An arginine at the end of a helix anchors this site on the twitching motility protein PilT from Acidianus. The starting nanobody lays its CDR3 loop against the arginine's side chain and hydrogen-bonds to its backbone, while CDR1 and CDR2 rest on neighboring helical surfaces.

Target sequence: MECKCLDTDMLIDFLRGKKEAVNYIEKNKGFSLKTTVVNLFELYYGSFLRGKGKEEVDALKDALDILEFRYPEEAGKEFAELSKNGEIIDVRDLLIGVIARENGCTIVTGNAKHFSRINGLKVENYKEIR

Starting nanobody: QVQLQESGGGLVQAGGSLRLSCTYSGQTSSIFAMGWFRQAPGKERETVATIYPYLGVTQYADAVKGRFTISRDNAKDTVYLEMNSLKPEDTAVYYCASRSYDNEDYTYDNWGQGTQVTVSS

Here is the predicted structure of the unmutated complex.
Amino acid sequence: MECKCLDTDMLIDFLRGKKEAVNYIEKNKGFSLKTTVVNLFELYYGSFLRGKGKEEVDALKDALDILEFRYPEEAGKEFAELSKNGEIIDVRDLLIGVIARENGCTIVTGNAKHFSRINGLKVENYKEIR
Amino acid sequence: QVQLQESGGGLVQAGGSLRLSCTYSGQTSSIFAMGWFRQAPGKERETVATIYPYLGVTQYADAVKGRFTISRDNAKDTVYLEMNSLKPEDTAVYYCASRSYDNEDYTYDNWGQGTQVTVSS
Repeated sequence: MECKCLDTDMLIDFLRGKKEAVNYIEKNKGFSLKTTVVNLFELYYGSFLRGKGKEEVDALKDALDILEFRYPEEAGKEFAELSKNGEIIDVRDLLIGVIARENGCTIVTGNAKHFSRINGLKVENYKEIR
Repeated sequence: QVQLQESGGGLVQAGGSLRLSCTYSGQTSSIFAMGWFRQAPGKERETVATIYPYLGVTQYADAVKGRFTISRDNAKDTVYLEMNSLKPEDTAVYYCASRSYDNEDYTYDNWGQGTQVTVSS
């Protein structure tokens, strides 16, 4: 079963009921739908900052398989390689991308360029799915 | 516009059970999520249970986990709240609500009029 790892922006759009995100979930219910602990952190951080949305994040946590961070060597290598090449990436996106890659997942995001720099990572934009 | 109507409230002894029903009508295709909320006298309204049909997921407040169940019957345009092992602290007016698509702040934007649940000692 092919794995789809849902990025934070995708999950926020889903919780808001945006049609592209809802349609993506409906069309991909047969896939293993996952996210990472880093994505979950970002969602909870946003919910506590806004003072609302925790229950919605809890619902996602219960609905999705949550990928753990177990790849510090792989992430360190990728980050160092990007740094040596002068390529700037947010460390959270780096961790999310490496977690998805090491689990054989396609990252599903509206910000494909954030992840395109990570070697061997498949990227899919949910806003471009027909 | 979505119309919501609750029923099934009443007086019940502690340890008892009730089933609340909420029928929805109108532009029901605009419904993204539904939920049950409650408000006791002098307290703020709180979430009891929510359902996300497209995710197939339900969510419960800690105080009701293991005792309450939310479910949806699409054929009858009805959402239910099965309440078991009721306690006096469950006494409140219970509201059914729905949330539309494209809702950036997660606000439930359609509300029923409420049904009273009273749990006696």

Every structure and outcome here comes from a prediction of the interface, and no affinity has been measured. Numbering is sequential along each chain and follows no antibody scheme. Each mutant is made from the running best, initially the starting nanobody, and compared with it.

## Mutant 1: position 106

The binder receives phenylalanine in place of Tyr106, a CDR3 residue lying against the target's Leu15, Arg16, Gly53 and Glu56. Affinity is expected to stay about the same, so tyrosine remains. Phenylalanine loses only the Glu56 contact, which suggests that the ring matters more than its hydroxyl.

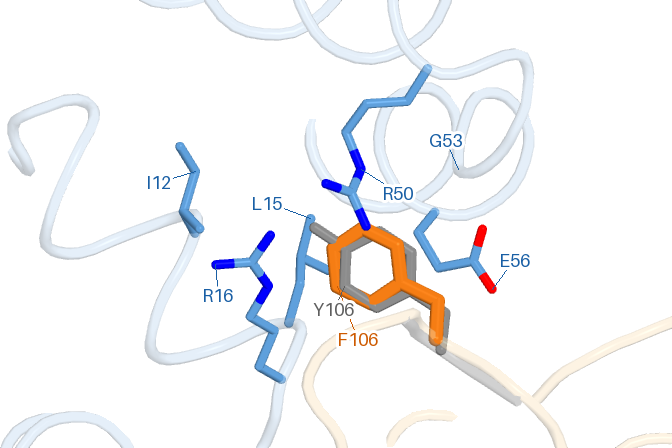
Phenylalanine (orange) in place of binder Tyr106 (gray), with target residues including Leu15, Arg16 and Glu56 in blue. Dashes in these pictures mark polar contacts in a single prediction; a bond that most other predictions lack is treated as absent in the text.

## Mutant 2: position 101

Serine in place of Tyr101 removes a CDR3 ring that touches the target's Gly17 and Val22. Little change in affinity is expected, and the running best stands. Serine reaches Gly17 but not Val22, so the large ring appears to bring little net benefit.

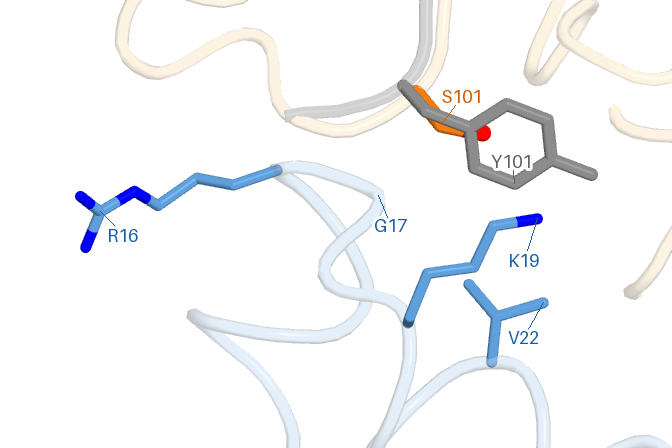
Serine in place of binder Tyr101, near target Gly17 and Val22.

## Mutant 3: position 106

Lysine in place of Tyr106 puts a flexible, charged chain where the ring meets the target's Leu15, Arg16, Gly53 and Glu56. This is expected to reduce affinity sharply and is dropped. No reliable bound structure emerges. Since phenylalanine is tolerated, the likely causes are the lost ring and a positive charge beside Arg16.

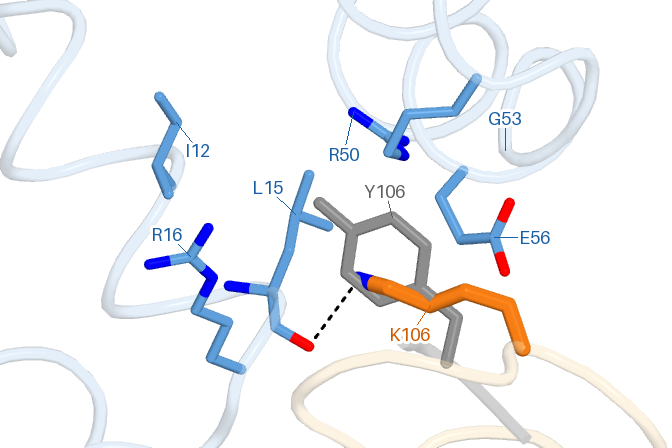
Lysine in place of binder Tyr106, with target Leu15, Arg16, Arg50 and Glu56.

## Mutant 4: position 102

This mutant carries tyrosine in place of Asp102, a CDR3 residue whose backbone hydrogen-bonds to the backbone of target Arg16 and Gly17. A large reduction in affinity is expected, so aspartate stays. The binder cannot be placed with confidence. Perhaps the bulky ring disturbs the backbone pairing, or the target's nearby Lys18 and Lys19 favor an acidic neighbor.

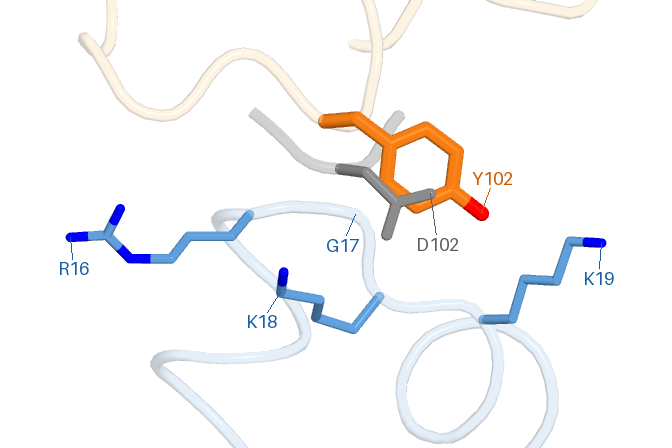
Tyrosine in place of binder Asp102, beside target Arg16, Gly17, Lys18 and Lys19.

## Mutant 5: positions 54, 55 and 103

The binder takes phenylalanine in place of Tyr54, methionine in place of Leu55 and serine in place of Asn103. In CDR2, Tyr54 touches target Val22 and Glu26, and Leu55 touches target Phe14 and Ala63. In CDR3, Asn103 pairs backbone to backbone with target Arg16.

Together the mutations are expected to reduce affinity, and none is kept. The modelled complex is too uncertain to supply contacts, and the loss cannot be assigned to any one change.

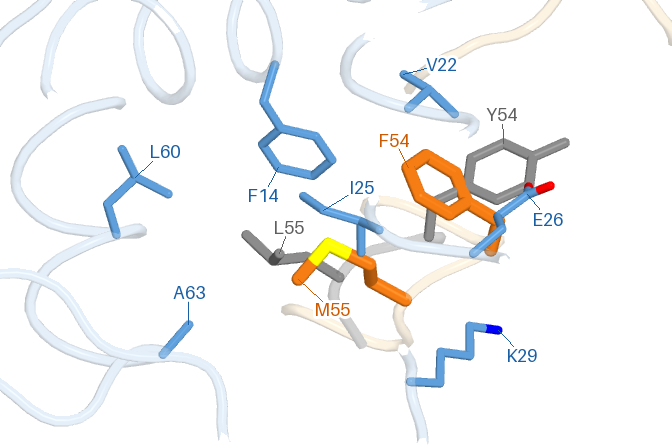
Phenylalanine in place of binder Tyr54 and methionine in place of Leu55, with target Phe14, Val22, Glu26 and Ala63.

## Mutant 6: position 52

Phenylalanine in place of Tyr52 removes the hydroxyl from a CDR2 ring resting on target Ala59. Predicted affinity is essentially unchanged, and tyrosine is retained. The new ring touches both Ala59 and Glu56 of the target, so the hydroxyl seems dispensable.

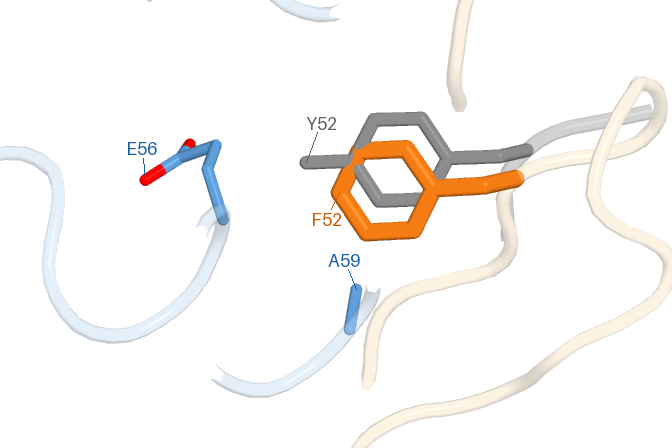
Phenylalanine in place of binder Tyr52, next to target Glu56 and Ala59.

## Mutant 7: position 57

Asparagine in place of Val57 brings a polar amide to a CDR2 position that contacts target Ala59 and Ala63. The mutation is expected to enhance affinity, and this mutant becomes the running best.

Asparagine keeps the Ala59 contact while its neighbors shift. Binder Tyr52 reaches target Phe14 and Leu15, and binder Leu55 reaches target Ile25. Meanwhile binder Phe32 leaves Leu15, and binder Gln59 loses its hydrogen bond to target Asp62. The benefit may come from how the whole loop settles against the helices.

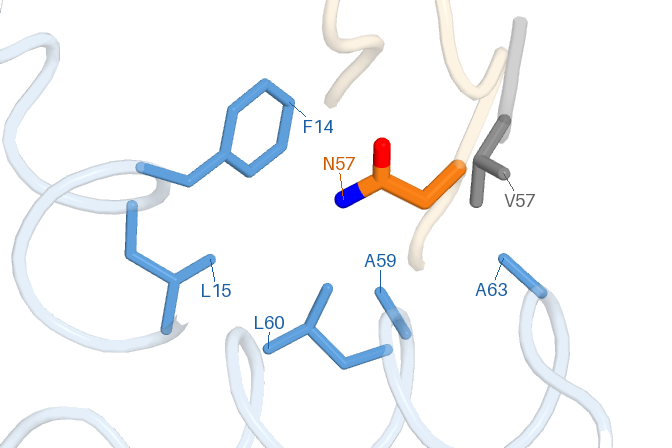
Asparagine in place of binder Val57, with target Ala59, Leu60 and Ala63.

## Mutant 8: position 101

Leucine in place of Tyr101 sets a smaller, aliphatic side chain where the ring meets target Gly17 and Val22. Enhanced affinity is expected, and leucine is carried forward.

In this model leucine touches only Gly17. Binder Phe32, Tyr52 and Tyr54 gain contacts with target Leu15, Ala59 and Phe14, respectively, while those that binder Tyr52 and Leu55 gained in the previous mutant disappear. Because serine brings no gain, a medium-sized hydrophobic group may fit best, though leucine's own contacts do not explain the improvement.

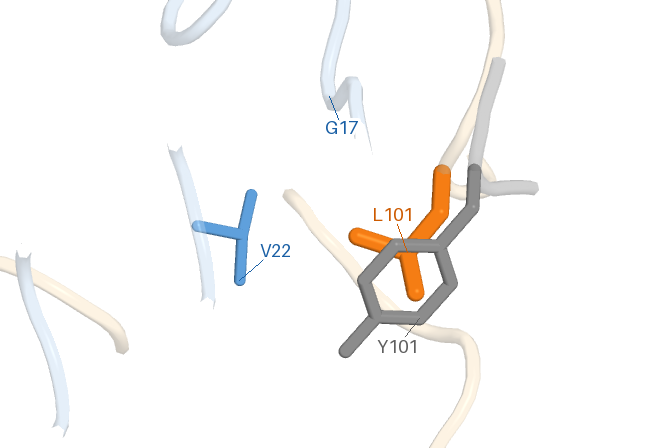
Leucine in place of binder Tyr101, near target Gly17 and Val22.

## Mutant 9: position 104

Aspartate in place of Glu104 shortens a CDR3 acid by one methylene. In the running best, the glutamate leans on target Arg16, forms a salt bridge with target Lys18 and hydrogen-bonds through its backbone to target Arg50. The change is expected to enhance affinity and joins the running best. All these contacts persist, so they do not account for the gain. Possibly the shorter chain holds the same bridge with less flexibility to give up.

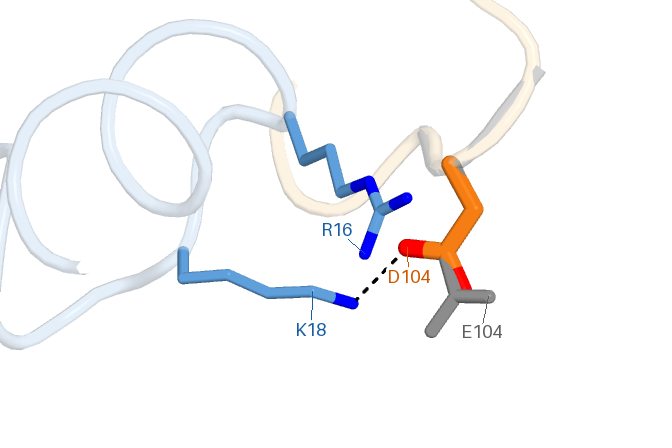
Aspartate in place of binder Glu104, with target Arg16 and Lys18.

## Mutant 10: position 52

Arginine in place of Tyr52 introduces a positive charge where the ring sits on target Ala59. It is expected to reduce affinity and is set aside.

Arginine keeps that contact and forms a salt bridge with target Glu56. However, binder Asp105 loses its bridge to target Arg50, and binder Asn57 loses a contact it has by now made with target Ala63. An attractive new charge pair can apparently cost more elsewhere than it earns.

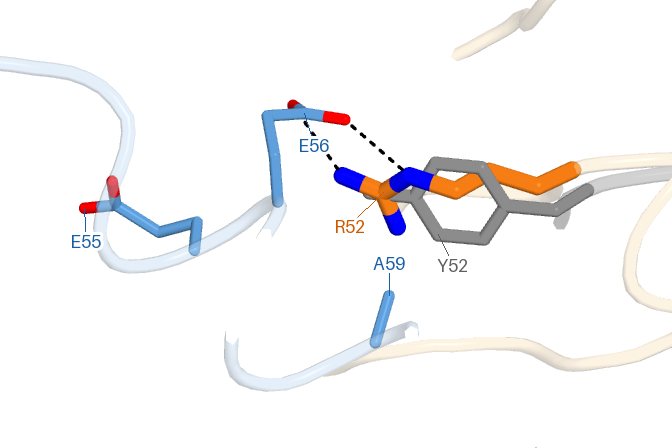
Arginine in place of binder Tyr52, with target Glu55, Glu56 and Ala59.

## Mutant 11: positions 54, 57 and 105

Here the binder has proline in place of Tyr54, threonine in place of Asn57 and proline in place of Asp105. Tyr54 covers target Phe14, Val22 and Glu26. Asn57 now hydrogen-bonds to the backbone of target Ala59 and touches target Ala63, while Asp105 in CDR3 forms salt bridges with target Arg50 and Lys52.

The combination is expected to reduce affinity greatly and is discarded. It yields no dependable binding geometry. Losing a ring, losing a charge or constraining the loops with proline could each contribute, but their effects cannot be separated.

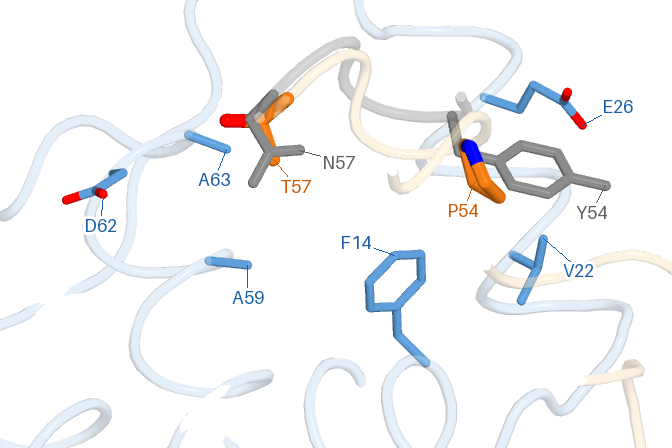
Proline in place of binder Tyr54 and threonine in place of Asn57, with target Phe14, Val22, Glu26, Ala59 and Ala63.

## Mutant 12: positions 100, 102 and 108

CDR3 receives aspartate in place of Ser100, glutamate in place of Asp102 and tryptophan in place of Tyr108. Ser100 and Tyr108 make no lasting contact with the target. Asp102 pairs with the backbone of target Arg16 and Gly17 and by now also forms a salt bridge with target Lys18.

This set is expected to enhance affinity, and all three mutations enter the running best. Glu102 keeps the aspartate's interactions, lies along Lys18 and adds a hydrogen bond to the backbone of target Lys19. Binder Tyr106 gains target Lys52, while binder Arg99 loses its hydrogen bond to the backbone of target Leu15. The other two new residues still make no steady contact, so glutamate's longer reach is a plausible reason, but no mutant isolates it.

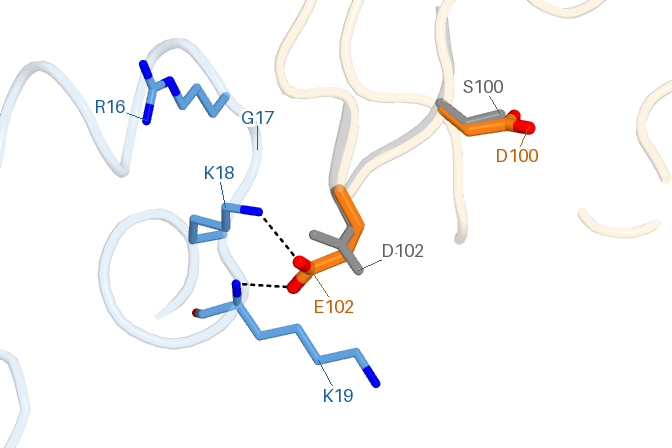
Glutamate in place of binder Asp102 and aspartate in place of Ser100, with target Arg16, Gly17, Lys18 and Lys19.

## Mutant 13: position 106

Leucine in place of Tyr106 replaces the ring that now spans target Leu15, Arg16, Lys52, Gly53 and Glu56. Reduced affinity is expected, so tyrosine stays. Leucine reaches only Arg16, and binder Asp104 and Asp105 both lose their links to target Arg50. Hydrophobicity alone seems insufficient for a surface that suits a broad, flat ring.

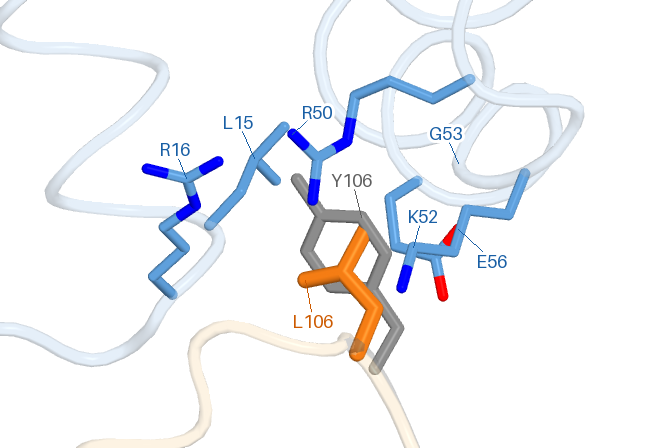
Leucine in place of binder Tyr106, with target Leu15, Arg16, Arg50, Lys52, Gly53 and Glu56.

## Mutant 14: position 101

Isoleucine in place of Leu101 moves the side-chain branch closer to the backbone. In the running best, leucine touches both Gly17 and Val22 of the target. The swap is expected to reduce affinity steeply and is not kept.

Isoleucine meets target Lys19 instead. Next door, binder Glu102 loses its backbone hydrogen bond with target Arg16 and its close fit against target Lys18, and binder Gln59 loses a hydrogen bond to target Asp62. Branching at the beta carbon probably distorts this closely paired stretch of CDR3.

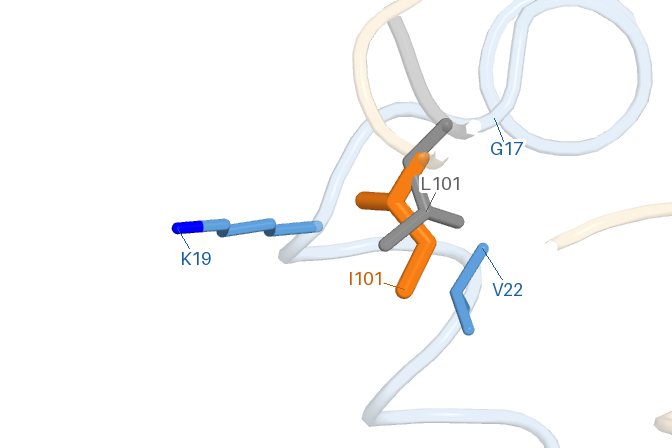
Isoleucine in place of binder Leu101, with target Gly17, Lys19 and Val22.

## Mutant 15: position 101

Proline in place of Leu101 puts a cyclic residue at the same contact with target Gly17 and Val22. A large reduction in affinity is expected, and leucine remains. Proline keeps Gly17 and loses Val22, but serine does so without penalty, so the contacts do not explain the drop. Proline's restricted backbone is a likelier cause.

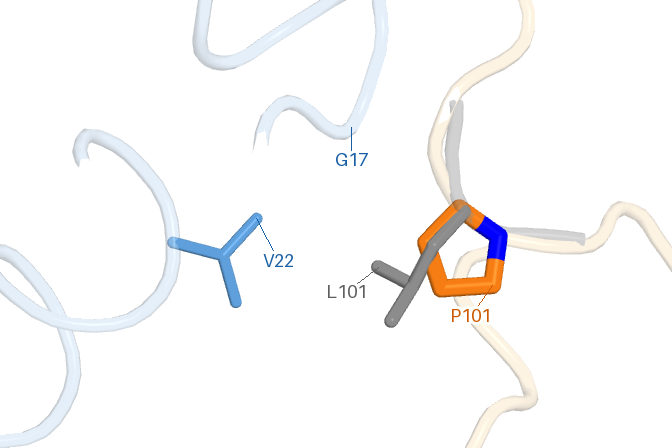
Proline in place of binder Leu101, near target Gly17 and Val22.

## Mutant 16: position 55

Isoleucine in place of Leu55 reshapes a CDR2 side chain nestled against target Phe14, Ile25 and Ala63. Affinity is expected to hold roughly steady, leaving the running best as it is. Isoleucine trades Ile25 for target Ala59, and binder Asn57 gives up its hydrogen bond and its Ala63 contact to rest against Ala59. This hydrophobic patch seems to accept either shape.

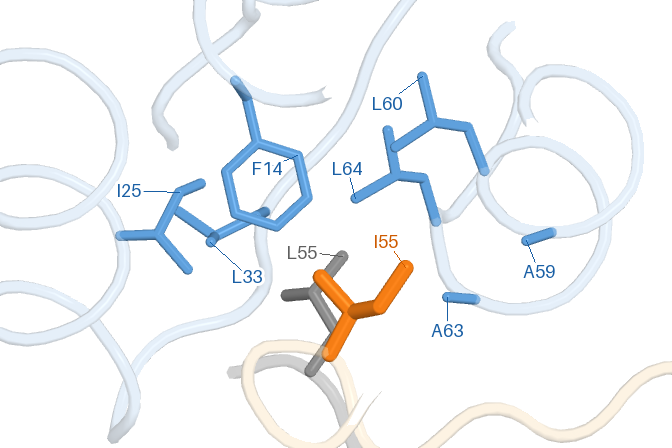
Isoleucine in place of binder Leu55, with target Phe14, Ile25, Ala59 and Ala63.

## What the predictions favor

The best design overall is mutant 12, whose interface is confidently predicted and whose affinity is expected to be greatly enhanced over the start. It differs from the starting nanobody by Asn57, Asp100, Leu101, Glu102, Asp104 and Trp108.

Final nanobody: QVQLQESGGGLVQAGGSLRLSCTYSGQTSSIFAMGWFRQAPGKERETVATIYPYLGNTQYADAVKGRFTISRDNAKDTVYLEMNSLKPEDTAVYYCASRDLENDDYTWDNWGQGTQVTVSS

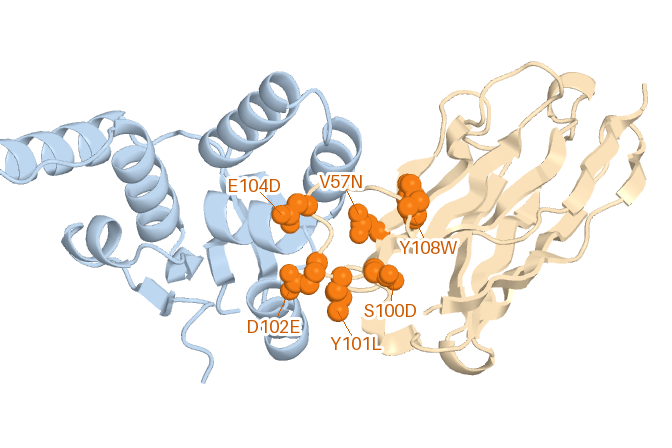
The final complex, with the target pale blue, the binder pale orange and the side chains that differ from the start as orange spheres.

The predictions favor a CDR3 whose backbone at positions 102 and 103 pairs with the target's Arg16 and Gly17 segment, with acids facing the surrounding positive charges. Binder Glu102 and Asp104 meet target Lys18, and binder Asp105 meets target Arg50 and Lys52. An aromatic ring is preferred at binder position 106, and leucine does best of the residues tried at 101.

On the helical surface, the favored design covers target Phe14 and its neighbors with binder Phe32, Tyr54 and an aliphatic residue at 55. Beside target Ala59, it has an aromatic ring at binder position 52 and asparagine at 57.

In the binder, the predictions argue against isoleucine or proline at 101, tyrosine at 102, lysine or leucine at 106, and arginine at 52. Both combinations that replace Tyr54 also fare worse, although that residue's own share remains unresolved.